User: The target is a putative nucleic-acid-binding protein from Sphingomonas: MRSVDTNVVLRLIVADDKAQVREVQTLLQNEVLHVSLTVLIEVEWVLRSAYGWRRERTAEVLTVLTDLDGLDVEEAAMVRWAAGRLAEGADFADMIHLVAARHMSGFVTFDRSLARGAGEDAPLPVETLGVS

The starting design is a 75-residue minibinder: ELEELFERAYEYIEEAYEEYGDPEANLYGLRMYRIVRRIQKIAEGDEPDPEEYEEAIEELEELLEEFEKYKELKQ

The predicted pose of the binder on its target:
């Protein structure tokens, strides 16, 4: 199973180049492609920052990617959780940091908005520092 | 038939990306592509489940109609 970079994933979402779109689609017909958490962070950032997408559409696309035959999205169930948090106003990269650390005993941050964004269904305990 | 359905779906996927290119259109394109891939995967099985197959075809047909309505609203 091979992993792919951000631009390969983007060809499934934003078809800037017909030949590259066809190449990616052909790969998916012939093999399973791995998508890492760090690539998903960059995909979200590119869609939001470079293409001006709103959070709701970005969250929907990320969710569809987790259910696309031929893509093996790292931690797909938790990525769907993170996409749902994005749609609710959370920072997607912060949520993916929690997904990446989900097997640890806790997550420590100075950012109260990260803890609030994660909500009650966070994959691990979140502690906010700086309380005085 | 399936061949005509797939030709229509791929035409709409290309149209969504190239003619419209807005986030909602791109989402339609990806959603249509996902269902096409699902139908192809079901058909690749030795003994495809007829219910799963028919449901996926119906879902694709409904989505193509949704995109038709989307195109009409954008005009």

Where do they meet?

Advisor: The binder's second helix lies along a hydrophobic patch that includes target L12, L28, V61, V64, L65 and L68, bordered by R57, D67 and D69. Its first helix reaches target K18. Every structure and binding effect here is computed, not measured. Each mutant is compared with the reference, the best design so far.

User: What does R34S do?

Advisor: It is predicted to bind worse. In helix 2, binder R34 rests against target V64, D67 and L68 and forms a salt bridge with D67. Serine offers neither reach nor charge, a likely cause, though the mutant has no reliable pose to inspect.

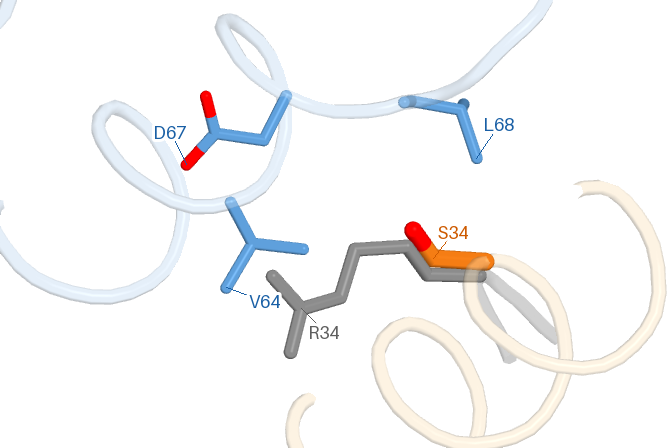
R34S by target V64, D67 and L68, with the old side chain gray, the new orange and the target blue. Only one of the repeated predictions is pictured each time, with dashes for its possible hydrogen bonds; some don't hold up in repeat predictions, and the text doesn't count them.

User: And L27V?

Advisor: This mutant is predicted to bind better and becomes the reference. Leucine, early in helix 2, touches target E60 and V61, while valine meets W53, R57 and E60. The shorter side chain may seat this end of the helix more comfortably.

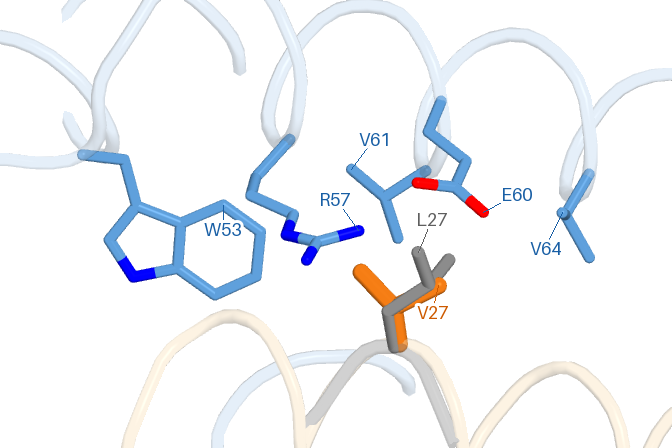
L27V among target W53, R57, E60 and V61.

User: What about E18D?

Advisor: Predicted binding is about the same, so E18 stays. The helix 1 glutamate lies against target K18, and aspartate forms a salt bridge with it. Either acid seems to suit that lysine.

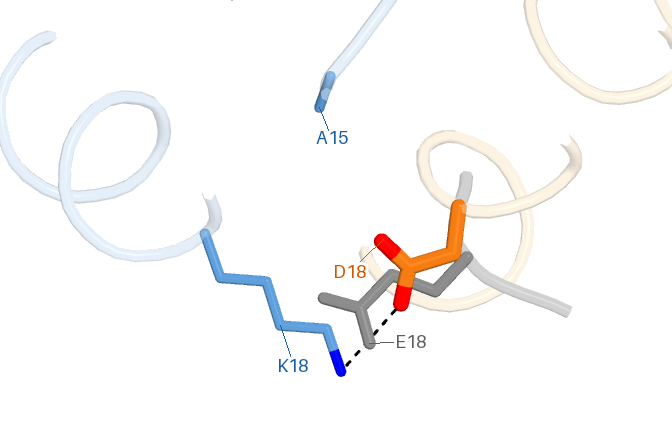
E18D near target A15 and K18.

User: How does R31F fare?

Advisor: It is predicted to bind far worse. R31, in helix 2, only grazes target E60 and V64. Phenylalanine settles against V64, but binder V27 loses target R57 and E60, suggesting that the rigid ring disturbs the neighboring fit.

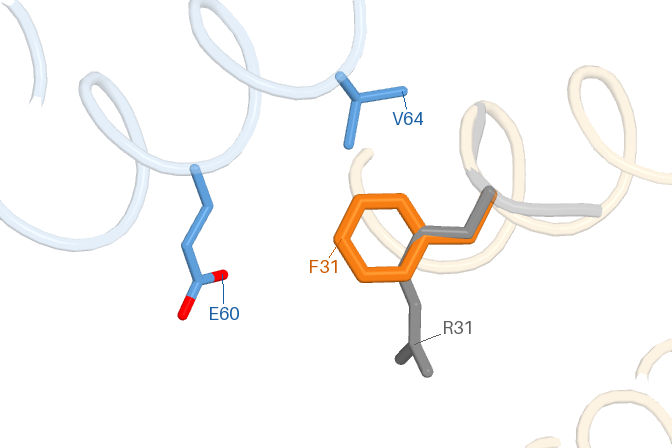
R31F beside target E60 and V64.

User: And L30T?

Advisor: The prediction is far worse binding. L30 reaches from helix 2 into target L12, V61, V64 and L65. The mutant's placement is uncertain, but a short, polar threonine probably cannot fill that hydrophobic hollow.

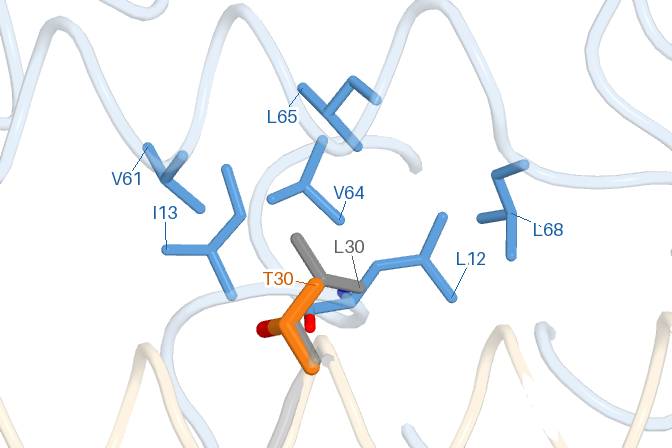
L30T, overlaid on the earlier pose, among target L12, V61, V64 and L65.

User: What about E14D, Y33F and I35L together?

Advisor: The trio is predicted to bind better and becomes the reference. In helix 1, D14 keeps the salt bridge to target K18 and adds one to R22. In helix 2, F33 retains target Q25, L28 and L68 and adds L12, which plausibly suits a ring without a hydroxyl. Position 35 makes no lasting contact either way. No single change can take the credit.

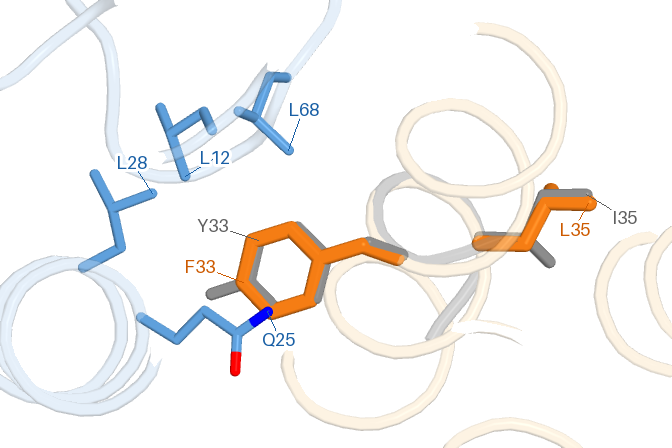
Y33F and I35L, with target L12, Q25, L28 and L68.

User: What does R37Y do?

Advisor: It is predicted to bind worse. R37, late in helix 2, hydrogen-bonds to the target L28 backbone and touches Q29 and L68. Tyrosine keeps that bond and adds packing on L28, D69 and G70, but leaves L68. Binder N26 also loses its hydrogen bond to the target I13 backbone, and other contacts rearrange, so the ring may shift the helix.

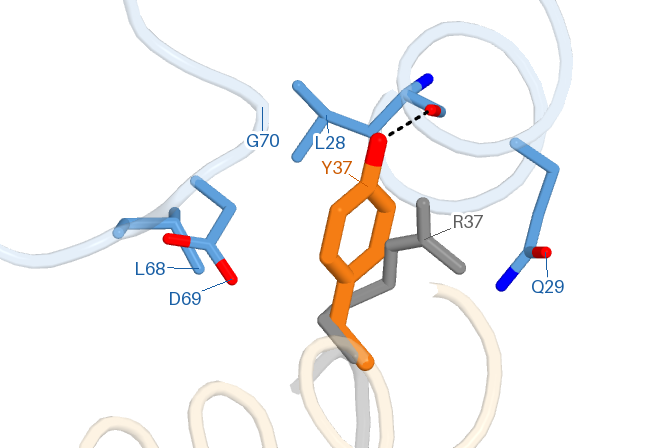
R37Y among target L28, Q29, L68, D69 and G70.

User: And K41H?

Advisor: Predicted binding hardly moves, so K41 stays. Histidine still touches target D69 from the far end of helix 2 but loses lysine's salt bridge, which apparently contributes little.

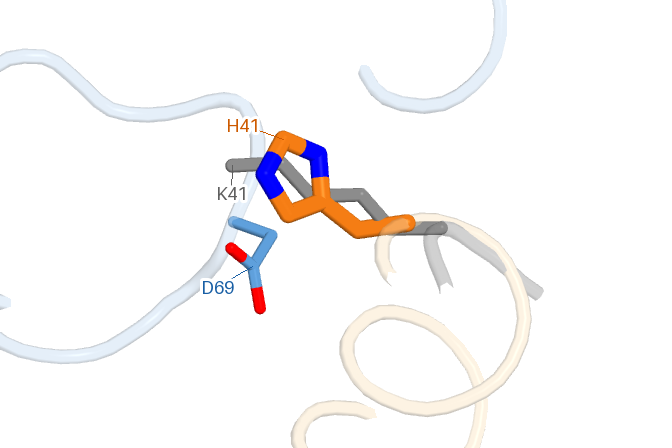
K41H beside target D69.

User: What about R37L?

Advisor: Leucine is predicted to bind better, and this mutant becomes the reference. It gives up arginine's backbone hydrogen bond but nestles against target L28, Q29, L68 and D69, while binder K41 gains a hydrogen bond to the Q29 backbone. Unlike tyrosine it keeps L68, so a compact hydrophobic group may fit best.

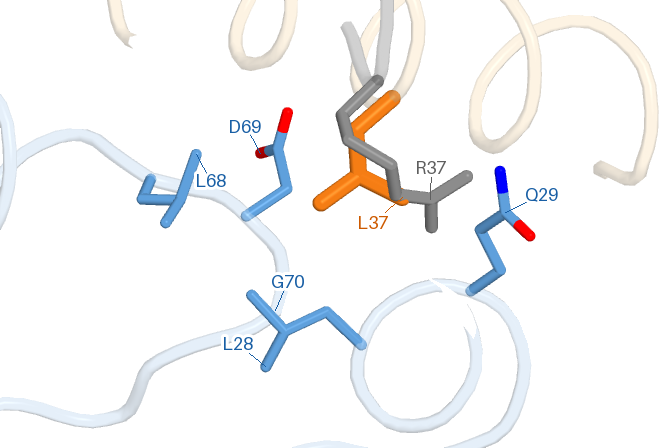
R37L among target L28, Q29, L68 and D69.

User: How does R34K compare?

Advisor: It is predicted to bind about as well, and is not kept. R34 now touches target D67 and L68 without a salt bridge. Lysine keeps both contacts and forms that bridge, as does binder R38. Given the serine result, a long, positive side chain seems sufficient.

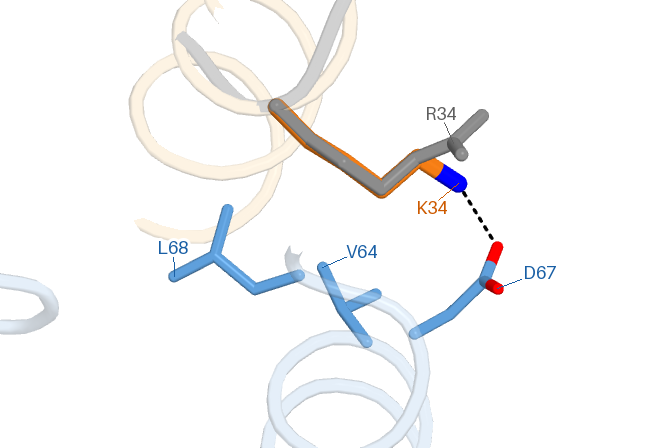
R34K near target V64, D67 and L68.

User: And E24D?

Advisor: No real difference is predicted, so E24 stays. Near the start of helix 2, aspartate loses glutamate's packing against target R57 but preserves the salt bridge. Charge may matter more than length.

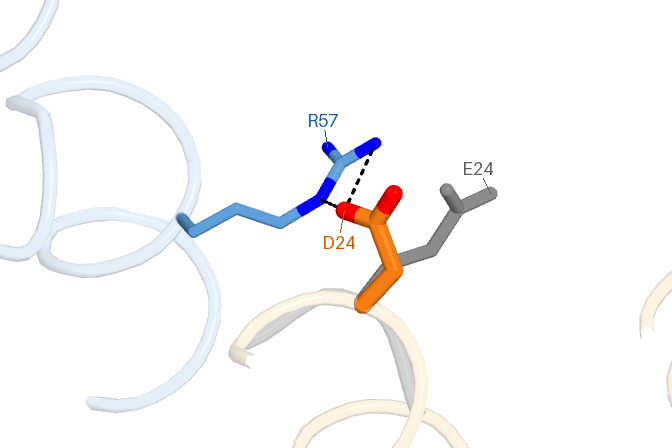
E24D beside target R57.

User: What does Y53L do?

Advisor: Predicted binding stays level, and the reference stands. Neither residue at this helix 3 position has a stable target contact. Elsewhere, binder D14 loses its bridge to target K18 and binder R38 leaves target D69, at no evident cost.

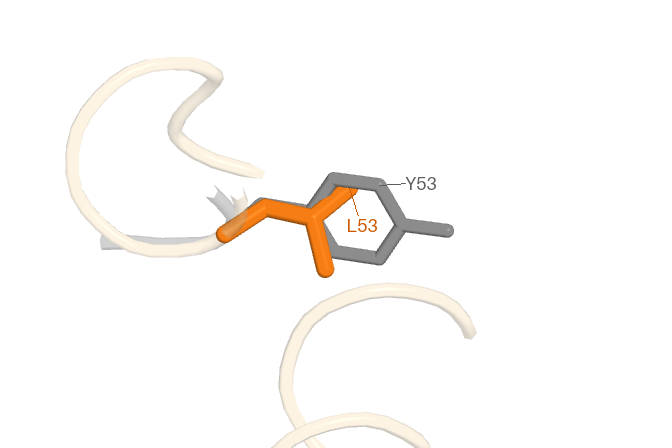
Y53L, with no target residue close enough to draw.

User: And D22E?

Advisor: It too is predicted to bind about the same, and is set aside. Neither acid in this binder loop steadily engages the target.

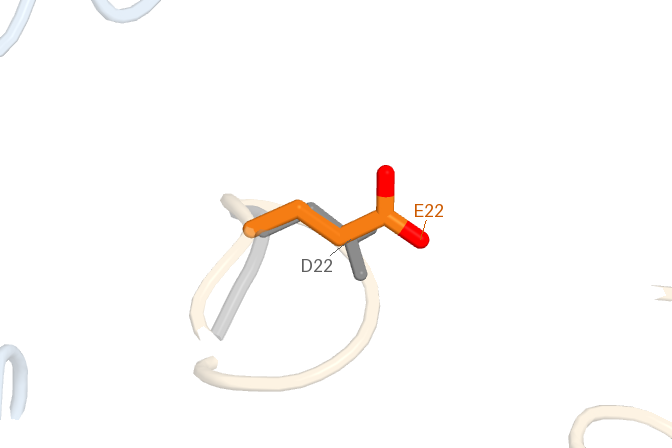
D22E, with no target residue near enough to show.

User: What about L37F, Q40H and K41Y together?

Advisor: This mutant is predicted to bind worse. F37 keeps target L28, Q29 and D69 but, like tyrosine, loses L68. H40 and Y41, further along helix 2, give up hydrogen bonds to target Q29, with Y41 touching D69 instead. Binder Y10 also loses its bond to Q29, and binder F33 leaves target L12. These losses could explain the result, but the changes cannot be judged separately.

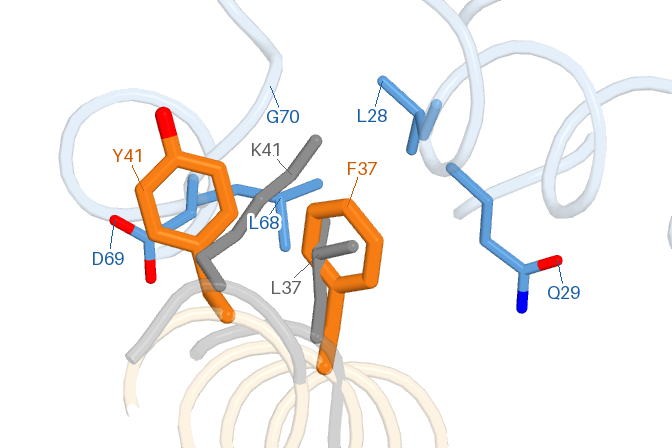
L37F and K41Y near target L28, Q29, L68 and D69.

User: And E24H, F33S and K41M?

Advisor: Together they are predicted to bind far worse, and no dependable pose emerges. In the reference, E24 pairs with target R57, F33 covers target L12, Q25, L28 and L68, and K41 bonds to the target Q29 backbone. Losing the large hydrophobic ring is a plausible cause, but it is not isolated.

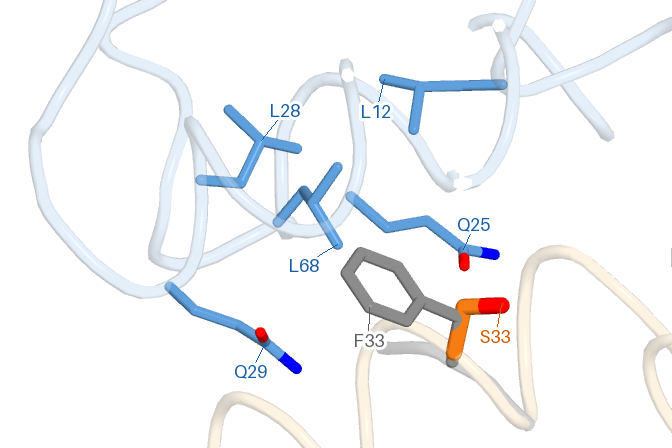
F33S, overlaid on the earlier pose, near target L12, Q25, L28 and L68.

User: What does P23Q do?

Advisor: Predicted binding is essentially unchanged, so P23 stays. Proline starts helix 2 against target W53 and R57. Glutamine keeps both and adds a hydrogen bond to the target R54 backbone, with no evident benefit.

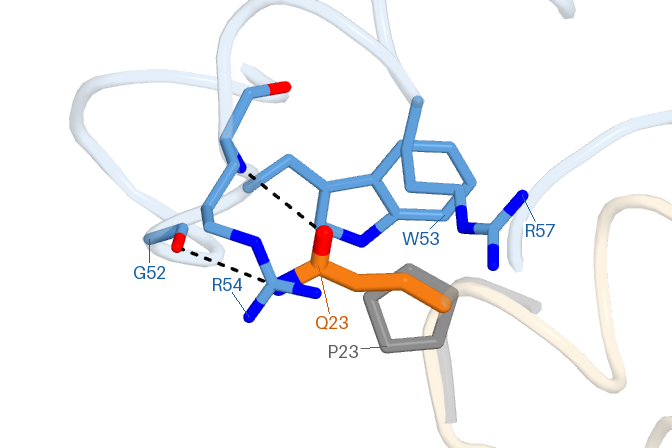
P23Q near target W53, R54 and R57.

User: And P23F?

Advisor: Phenylalanine is predicted to bind worse. It also keeps target W53 and R57 and adds R54, but binder L30 loses target L65, which it holds with proline or glutamine here. The ring may nudge the helix, though the contacts do not settle the cause.

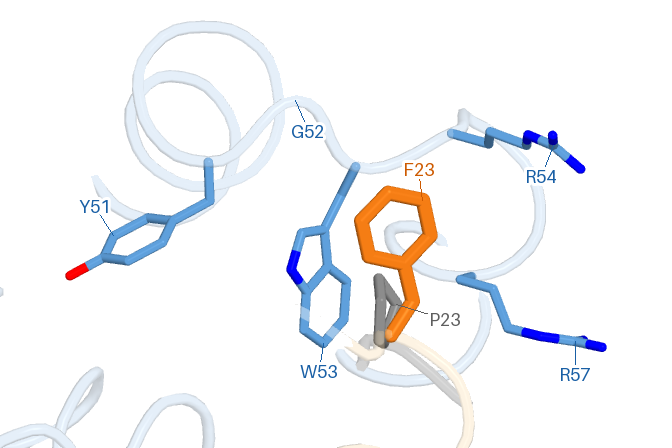
P23F near target W53, R54 and R57.

User: Which design comes out best overall?

Advisor: The one carrying E14D, L27V, Y33F, I35L and R37L. It has a confidently modelled interface and is predicted to bind far better than the start.

Its sequence is: ELEELFERAYEYIDEAYEEYGDPEANVYGLRMFRLVLRIQKIAEGDEPDPEEYEEAIEELEELLEEFEKYKELKQ

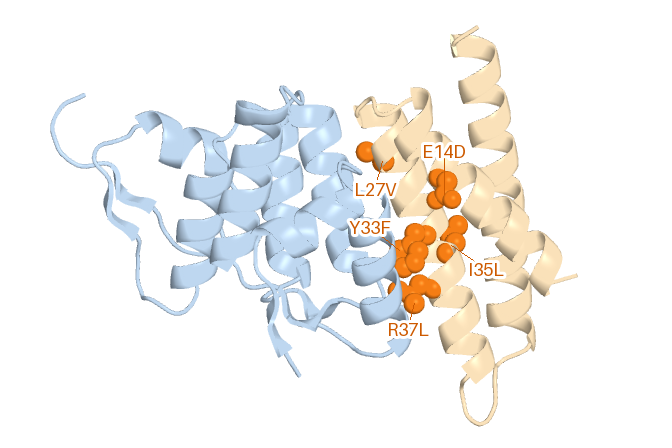
The final complex, with the target pale blue, the binder pale orange and changed side chains as orange spheres.

User: What does this target want from a binder?

Advisor: The predictions favor a hydrophobic stripe along helix 2: a small valine at 27 by target W53 and V61, leucine at 30 against L12, V64 and L65, and leucine at 37 between L28 and L68. Phenylalanine at 33 completes it, though its support comes only from combined changes.

Around that stripe, they favor acids at binder 14 and 18 for target K18 and R22, an acid at 24 for R57, and arginine or lysine at 34 for D67. In the best design, binder Y17 and N26 also hydrogen-bond to the target backbone, and binder Y10, Q40 and K41 to target Q29.

They disfavor short, polar side chains at 30 and 34, probably also at 33, and aromatic rings at 23, 31 and 37, where a new contact tends to come with losses elsewhere.